# Variants of a minibinder against ketosteroid isomerase

The starting design was a 69-residue minibinder that rested two helices and an N-terminal loop against ketosteroid isomerase from Burkholderiales. All structures and effects on binding were computed, not measured.

Target sequence: MDAQENKRLIMEGYQMFQKGDIPQLLESYQEDALWIEPEVDNVPFSGLHKGKAAIARFFKELDEAAQALRFEPKDIIAEGDKVVVTGEATWLVRQTGRTYDSPWVHVFTIRDGKVVRFQDYHDTAAGEKAYRPGQPGQATTGASLHH

Starting binder: PPLKDDLTDGEWEAYREQQLKEIDEALDEVAAEIEAYEAEQRANGEEPDEDEIFAREFEGLGQAAVNLA

In silico complex, binder last:
Amino acid sequence: MDAQENKRLIMEGYQMFQKGDIPQLLESYQEDALWIEPEVDNVPFSGLHKGKAAIARFFKELDEAAQALRFEPKDIIAEGDKVVVTGEATWLVRQTGRTYDSPWVHVFTIRDGKVVRFQDYHDTAAGEKAYRPGQPGQATTGASLHH
Amino acid sequence: PPLKDDLTDGEWEAYREQQLKEIDEALDEVAAEIEAYEAEQRANGEEPDEDEIFAREFEGLGQAAVNLA
């Protein structure tokens, strides 16, 4: 697939994500695709997830742990078998009551019209602070408790 | 956006349904704008620019921003 077809595949994926239709989103993924989150202390669904079943479990765990208050893709660039999307998000962590803002970058590798690898990059310091057990109410760099 | 934990299941479902409707309406508006752009280009004897069409579609996606459920 050329770069324009790859960008459209990824854009359609975000549309499914916006609607919460994870089964349809995963129709664009290879059965043994890699979904890579950064390793972050106190975040139980961080790290590598291999295969559609593990990726579906990641989404379930994410939904149980946090609510997206904002999720905004902004730029999209494609070349070869890569698509890179930049954006921003704001998350509420349910267990701690903290929110954090995070810019993010998603890197997709696409082969034969399917995603074979997804890698998330985001503000892991903000995420770690928001998930850390402890007393709410102090603003930290990249994390805050909304009152 | 309202916090899910502050709502009953029925209230959350109603909020989510309205949110999805707004997303669909925003995407429909973008599609209509693209059809108008295409018609204007062809009326001027030009072919619509595929990069411009994609840019408009992607910008509409960002404006329709969604909460993960």

Binder helix 1 lay over target Q18 and K19, while helix 2 set F54 and F58 against the surface around target M11 and I76. The N-terminal loop ran along target Q67, L69 and L92. This design served as the first lead.

## Helix 2 and the terminal loops

P1M+E50L replaced a proline resting on target L69 and a glutamate that grazed target Q4. The mutant ranked worse than the starting design and could not be placed reliably on the target. Loss of either the rigid proline or the negative charge may have been responsible.

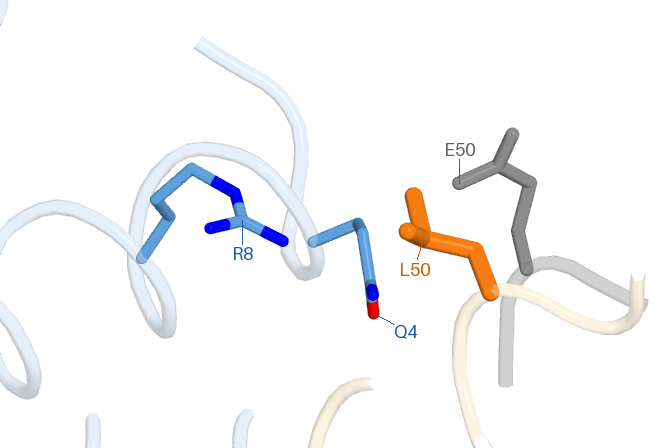
E50L overlaid on the earlier pose near target Q4 and R8, with the old side chain gray, the new one orange and target residues blue. Here and below, any dashes link polar atoms that lie close in one sampled model; only those that persist from model to model count as bonds in the text.

E50K+A64Q reversed the charge beside target Q4 and enlarged an alanine that lightly touched target Q18. Predicted binding was far weaker, and no dependable pose emerged. The lysine may have been repelled by nearby target R8, although its effect could not be separated from that of the glutamine.

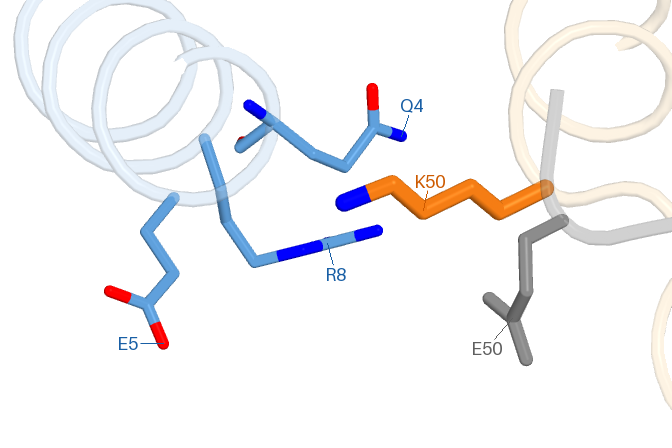
E50K overlaid on the earlier pose near target Q4, E5 and R8.

F54E put an acid in place of a ring packed against target K7, R8, M11 and I76. The edit was predicted to impair binding and left the pose uncertain. Despite its positive charges, this patch probably favored nonpolar packing against the methionine, the isoleucine and the aliphatic stems of the basic residues.

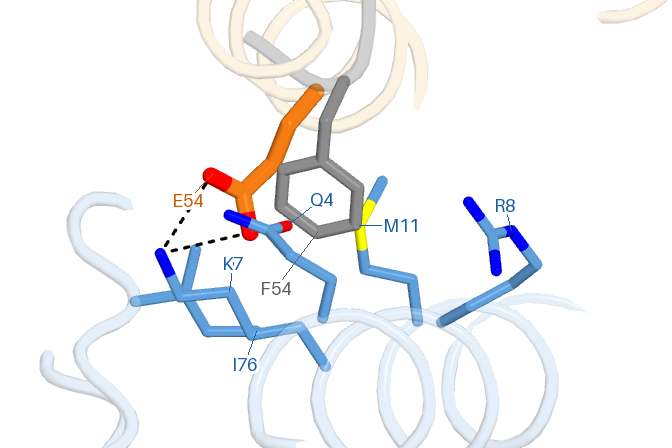
F54E with target Q4, K7, R8, M11 and I76.

F58T removed the neighboring ring, which covered target M11 and the strand from P73 to I76. The predicted effect was negative, with no well-defined complex. Threonine was probably too small and polar to span that surface.

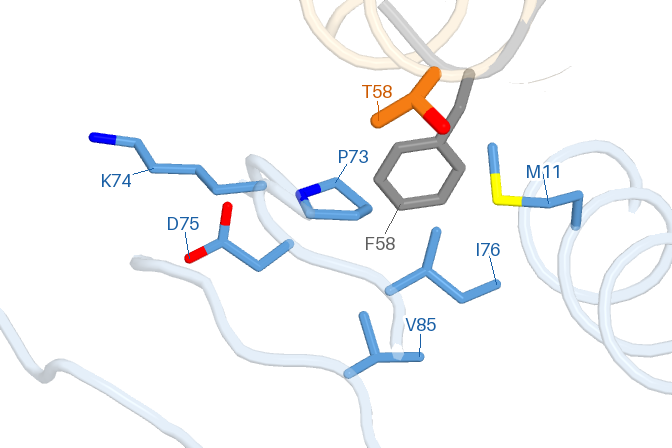
F58T with target M11, P73 to I76, and V85.

In the C-terminal loop, V66N altered a valine in marginal contact with target F17 and Q18. Predicted binding was essentially unchanged. The asparagine brushed target E72, and binder L68 settled against target Q18, suggesting a loop able to rearrange at little cost.

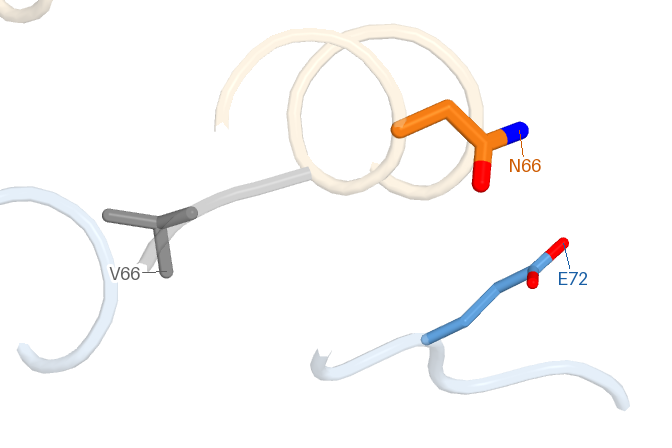
V66N near target E72, with the old binder overlaid on the new pose.

L68A shortened a leucine that only just reached target D63. This mutant ranked about level with the starting design, which remained the current lead. The alanine made no lasting contact, and binder D5 lost its salt bridge to target R94, so neither interaction appeared important in this background.

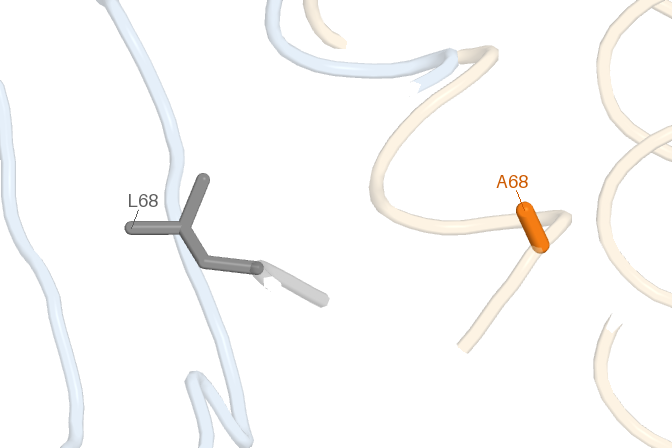
L68A, with the old binder overlaid on the new pose and no target residue close enough to draw.

## Helix 1 and the adjoining face of helix 2

L27W enlarged a helix 1 residue that had skimmed target Q15. The edit was predicted to improve binding, and the mutant became the current lead. The tryptophan packed against target Q15, and binder L61 gained contact with target P73, although the bridge from binder D5 to target R94 was lost. The broad indole ring probably covered surface that leucine could scarcely reach.

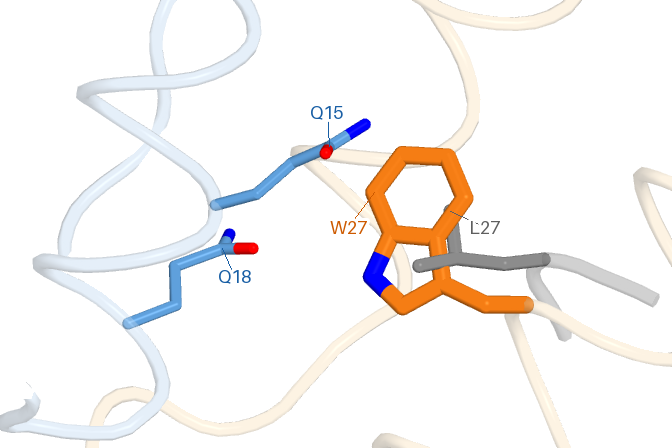
L27W with target Q15 and Q18.

W12L exchanged another helix 1 residue, a tryptophan with only a glancing contact to target Q67. The mutant ranked worse than the current lead. The leucine had no steady partner on the target, the pose shifted, and binder P1, P2 and L3 lost their respective contacts with target L69, Q67 and L92. The tryptophan may therefore have braced the N-terminal loop while contributing little direct contact.

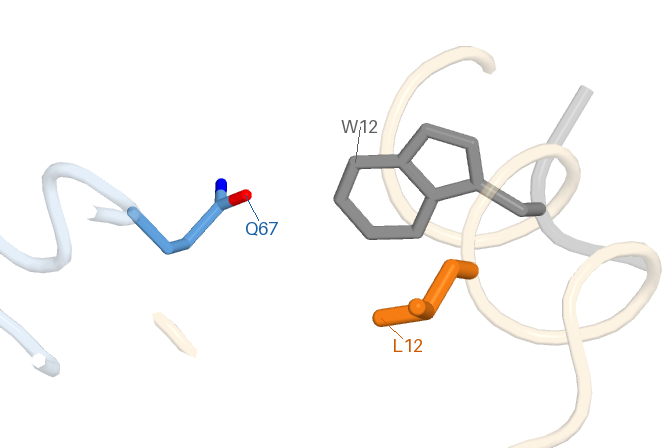
W12L with target Q67.

E57Q+G60V neutralized a glutamate that paired with target R8 and lay against target M11, and replaced a glycine with no stable target contact. Predicted binding was stronger, and both edits were carried forward. Binder Q57 stayed on target M11, and V60 formed a backbone hydrogen bond to target Q18. Binder E50 and D51 gained salt bridges to target R8 and K7, respectively, while binder L61 left target Q15. Replacing glycine may have steadied the helix, or the new charge pairing may have fitted better, but neither edit was tested alone.

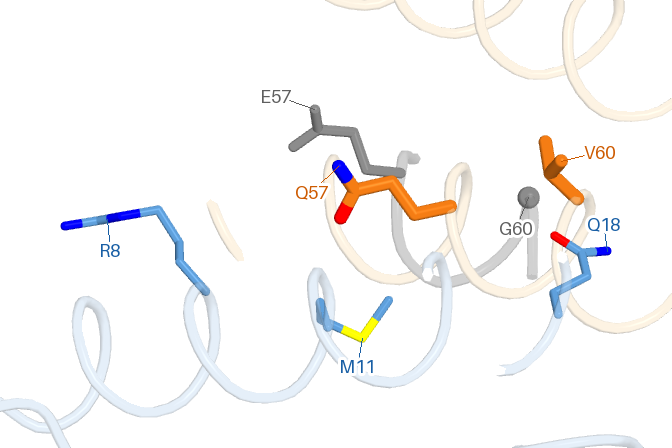
E57Q+G60V with target R8, M11 and Q18.

W27Y+F58D changed the tryptophan, which now lay on target Q15 and hydrogen-bonded to target Q18, along with the phenylalanine over target M11 and P73 to I76. The predicted effect was strongly negative, and the binder had no reliable placement. An acid on the largely nonpolar patch was a plausible cause, consistent with F58T, though the smaller ring at position 27 may also have contributed.

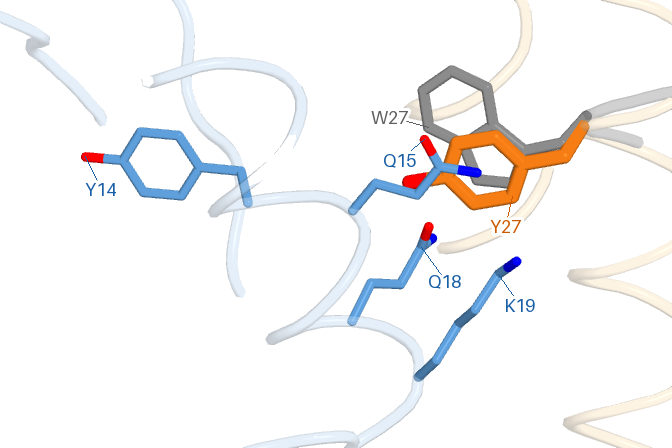
W27Y overlaid on the earlier pose near target Y14, Q15, Q18 and K19.

## The edges of the interface

P2K replaced a proline whose backbone hydrogen-bonded to target Q67. The predicted effect was neutral, and the edit was not kept. Lysine made the same bond, as might be expected of a main-chain interaction.

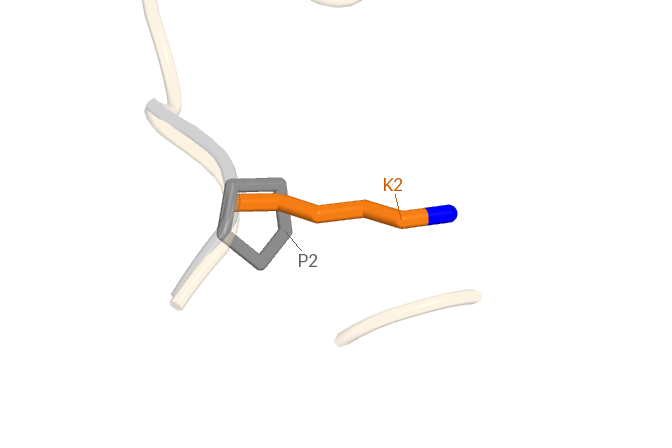
P2K, with no target residue close enough to draw.

E50D shortened the glutamate that, in the current lead, rested on target Q4 and formed a salt bridge with target R8. The mutant ranked about the same, so glutamate was retained. Aspartate preserved both contacts and hydrogen-bonded to target Q4, suggesting that charge mattered more than length.

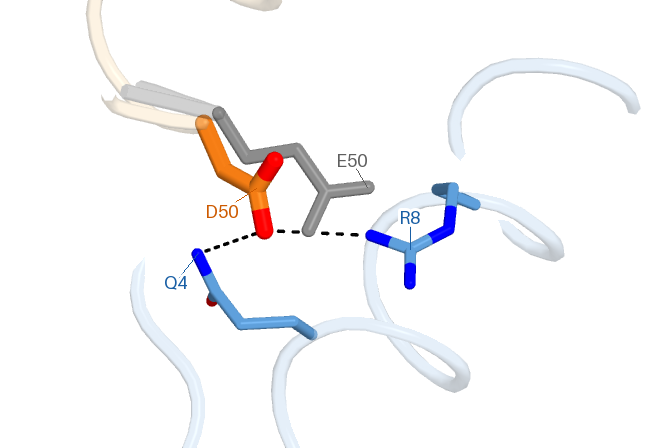
E50D with target Q4 and R8.

E50W presented a bulky, uncharged ring to the same partners, target Q4 and R8. It was predicted to diminish binding. The tryptophan packed against both but could not form the salt bridge, and binder D51 also lost its bridge to target K7. New contacts from binder N67 to target Q18 and from binder L68 to target L62 apparently did not compensate. A preference for an acid here also fitted the earlier double mutants containing E50L and E50K.

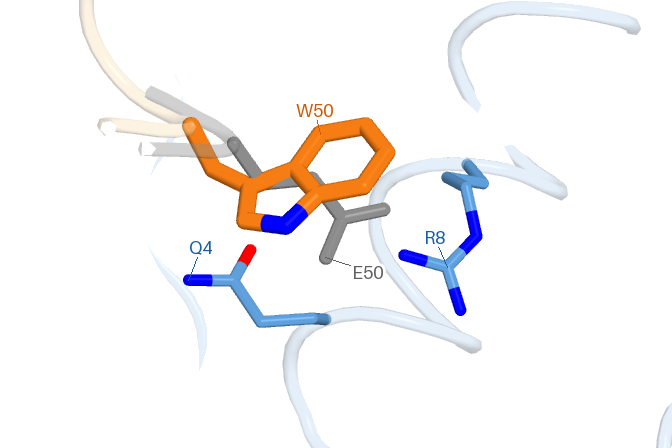
E50W with target Q4 and R8.

## The C-terminal loop and the center of helix 2

A64F placed an aromatic ring where alanine had made slight contact with target Q18. The edit was predicted to boost binding and joined the current lead. The phenylalanine itself still only grazed target Q18, but binder L68 now packed against target L62. Direct contacts at position 64 did not explain the gain, which may have come from a change in how the loop sat.

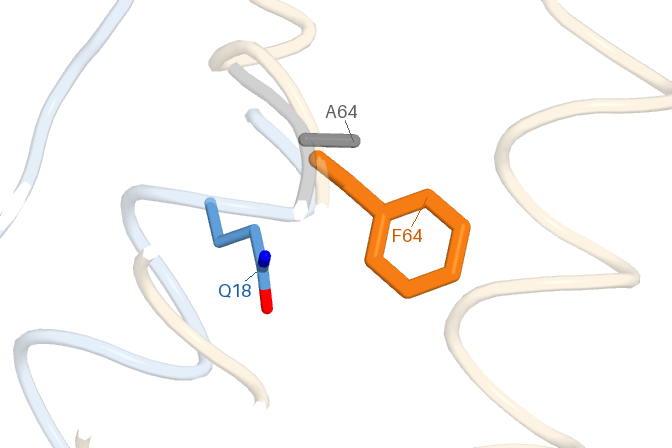
A64F with target Q18.

F64E then swapped that ring, at the fringe of target Q18, for a carboxylate. Predicted binding was weaker, even though the glutamate formed a backbone hydrogen bond to target Q18. A large nonpolar residue may have supported the loop better than a small or polar one, a reading also compatible with the double mutant containing A64Q.

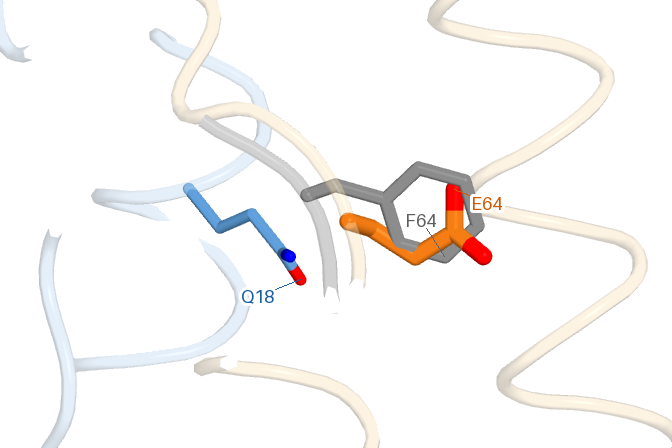
F64E with target Q18.

F54Q introduced a neutral amide where phenylalanine contacted target K7, R8, M11 and I76. The mutant ranked worse than the current lead. Glutamine kept only the contact with target I76, and the salt bridge between binder D51 and target K7 disappeared. Taken with F54E, this pointed to loss of the ring's packing, rather than charge alone, as the likely cost.

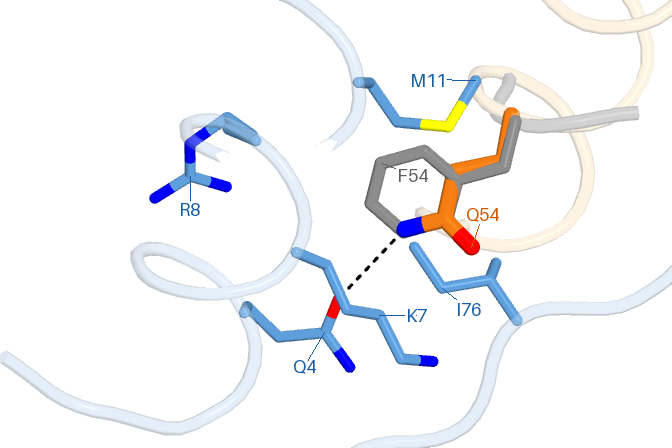
F54Q with target Q4, K7, R8, M11 and I76.

A65Y+L68R changed an alanine lying on target L69 and a leucine that by now nestled among target F17, I22, L62 and D63. The pair was predicted to impair binding and was not kept. The tyrosine packed against target F17, Q18, A68 and F71, but binder V66 lost its contacts with target F17 and Q18, and the arginine merely brushed target G20 and D63. Tyrosine may have displaced the valine, or arginine may have suited the leucine's mostly nonpolar site poorly; the two effects were not separated.

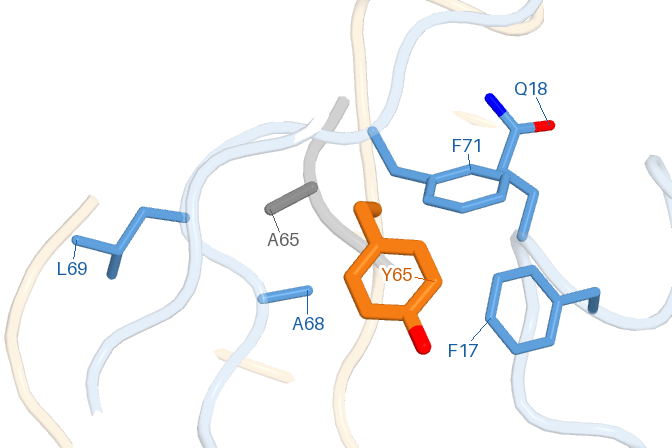
A65Y with target F17, Q18, A68, L69 and F71.

## The interface as a whole

The best design carried L27W+E57Q+G60V+A64F. It ranked far better than the starting design, and its interface was predicted with confidence.

Final binder: PPLKDDLTDGEWEAYREQQLKEIDEAWDEVAAEIEAYEAEQRANGEEPDEDEIFARQFEVLGQFAVNLA

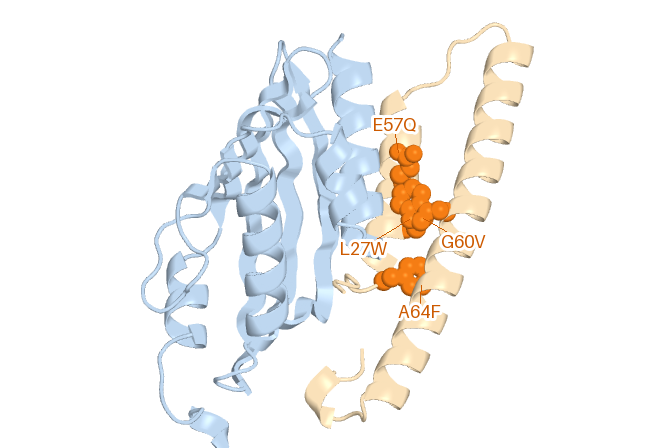
The final complex, with the target pale blue, the binder pale orange and side chains that differ from the start as orange spheres.

The predictions favored phenylalanines at binder positions 54 and 58, over target M11 and I76, and tryptophan at 27, against target Q15 and Q18. They also favored an acid of either length at 50, facing target R8, and the combination of binder Q57 and V60. Binder D24 and D51 supplied further salt bridges, to target K19 and K7, but were never varied. In the C-terminal loop, nonpolar V66 and L68 covered the surface around target F17. Aromatic residues were preferred at binder positions 12 and 64 despite little direct contact, possibly as supports for the loops.

The predictions disfavored polar or acidic replacements at 54 and 58, loss of the acid at 50, leucine at 12, glutamate at 64, and tyrosine at 65 combined with arginine at 68. A new contact was no guarantee of stronger predicted binding when it came at the expense of nonpolar packing or charge pairing.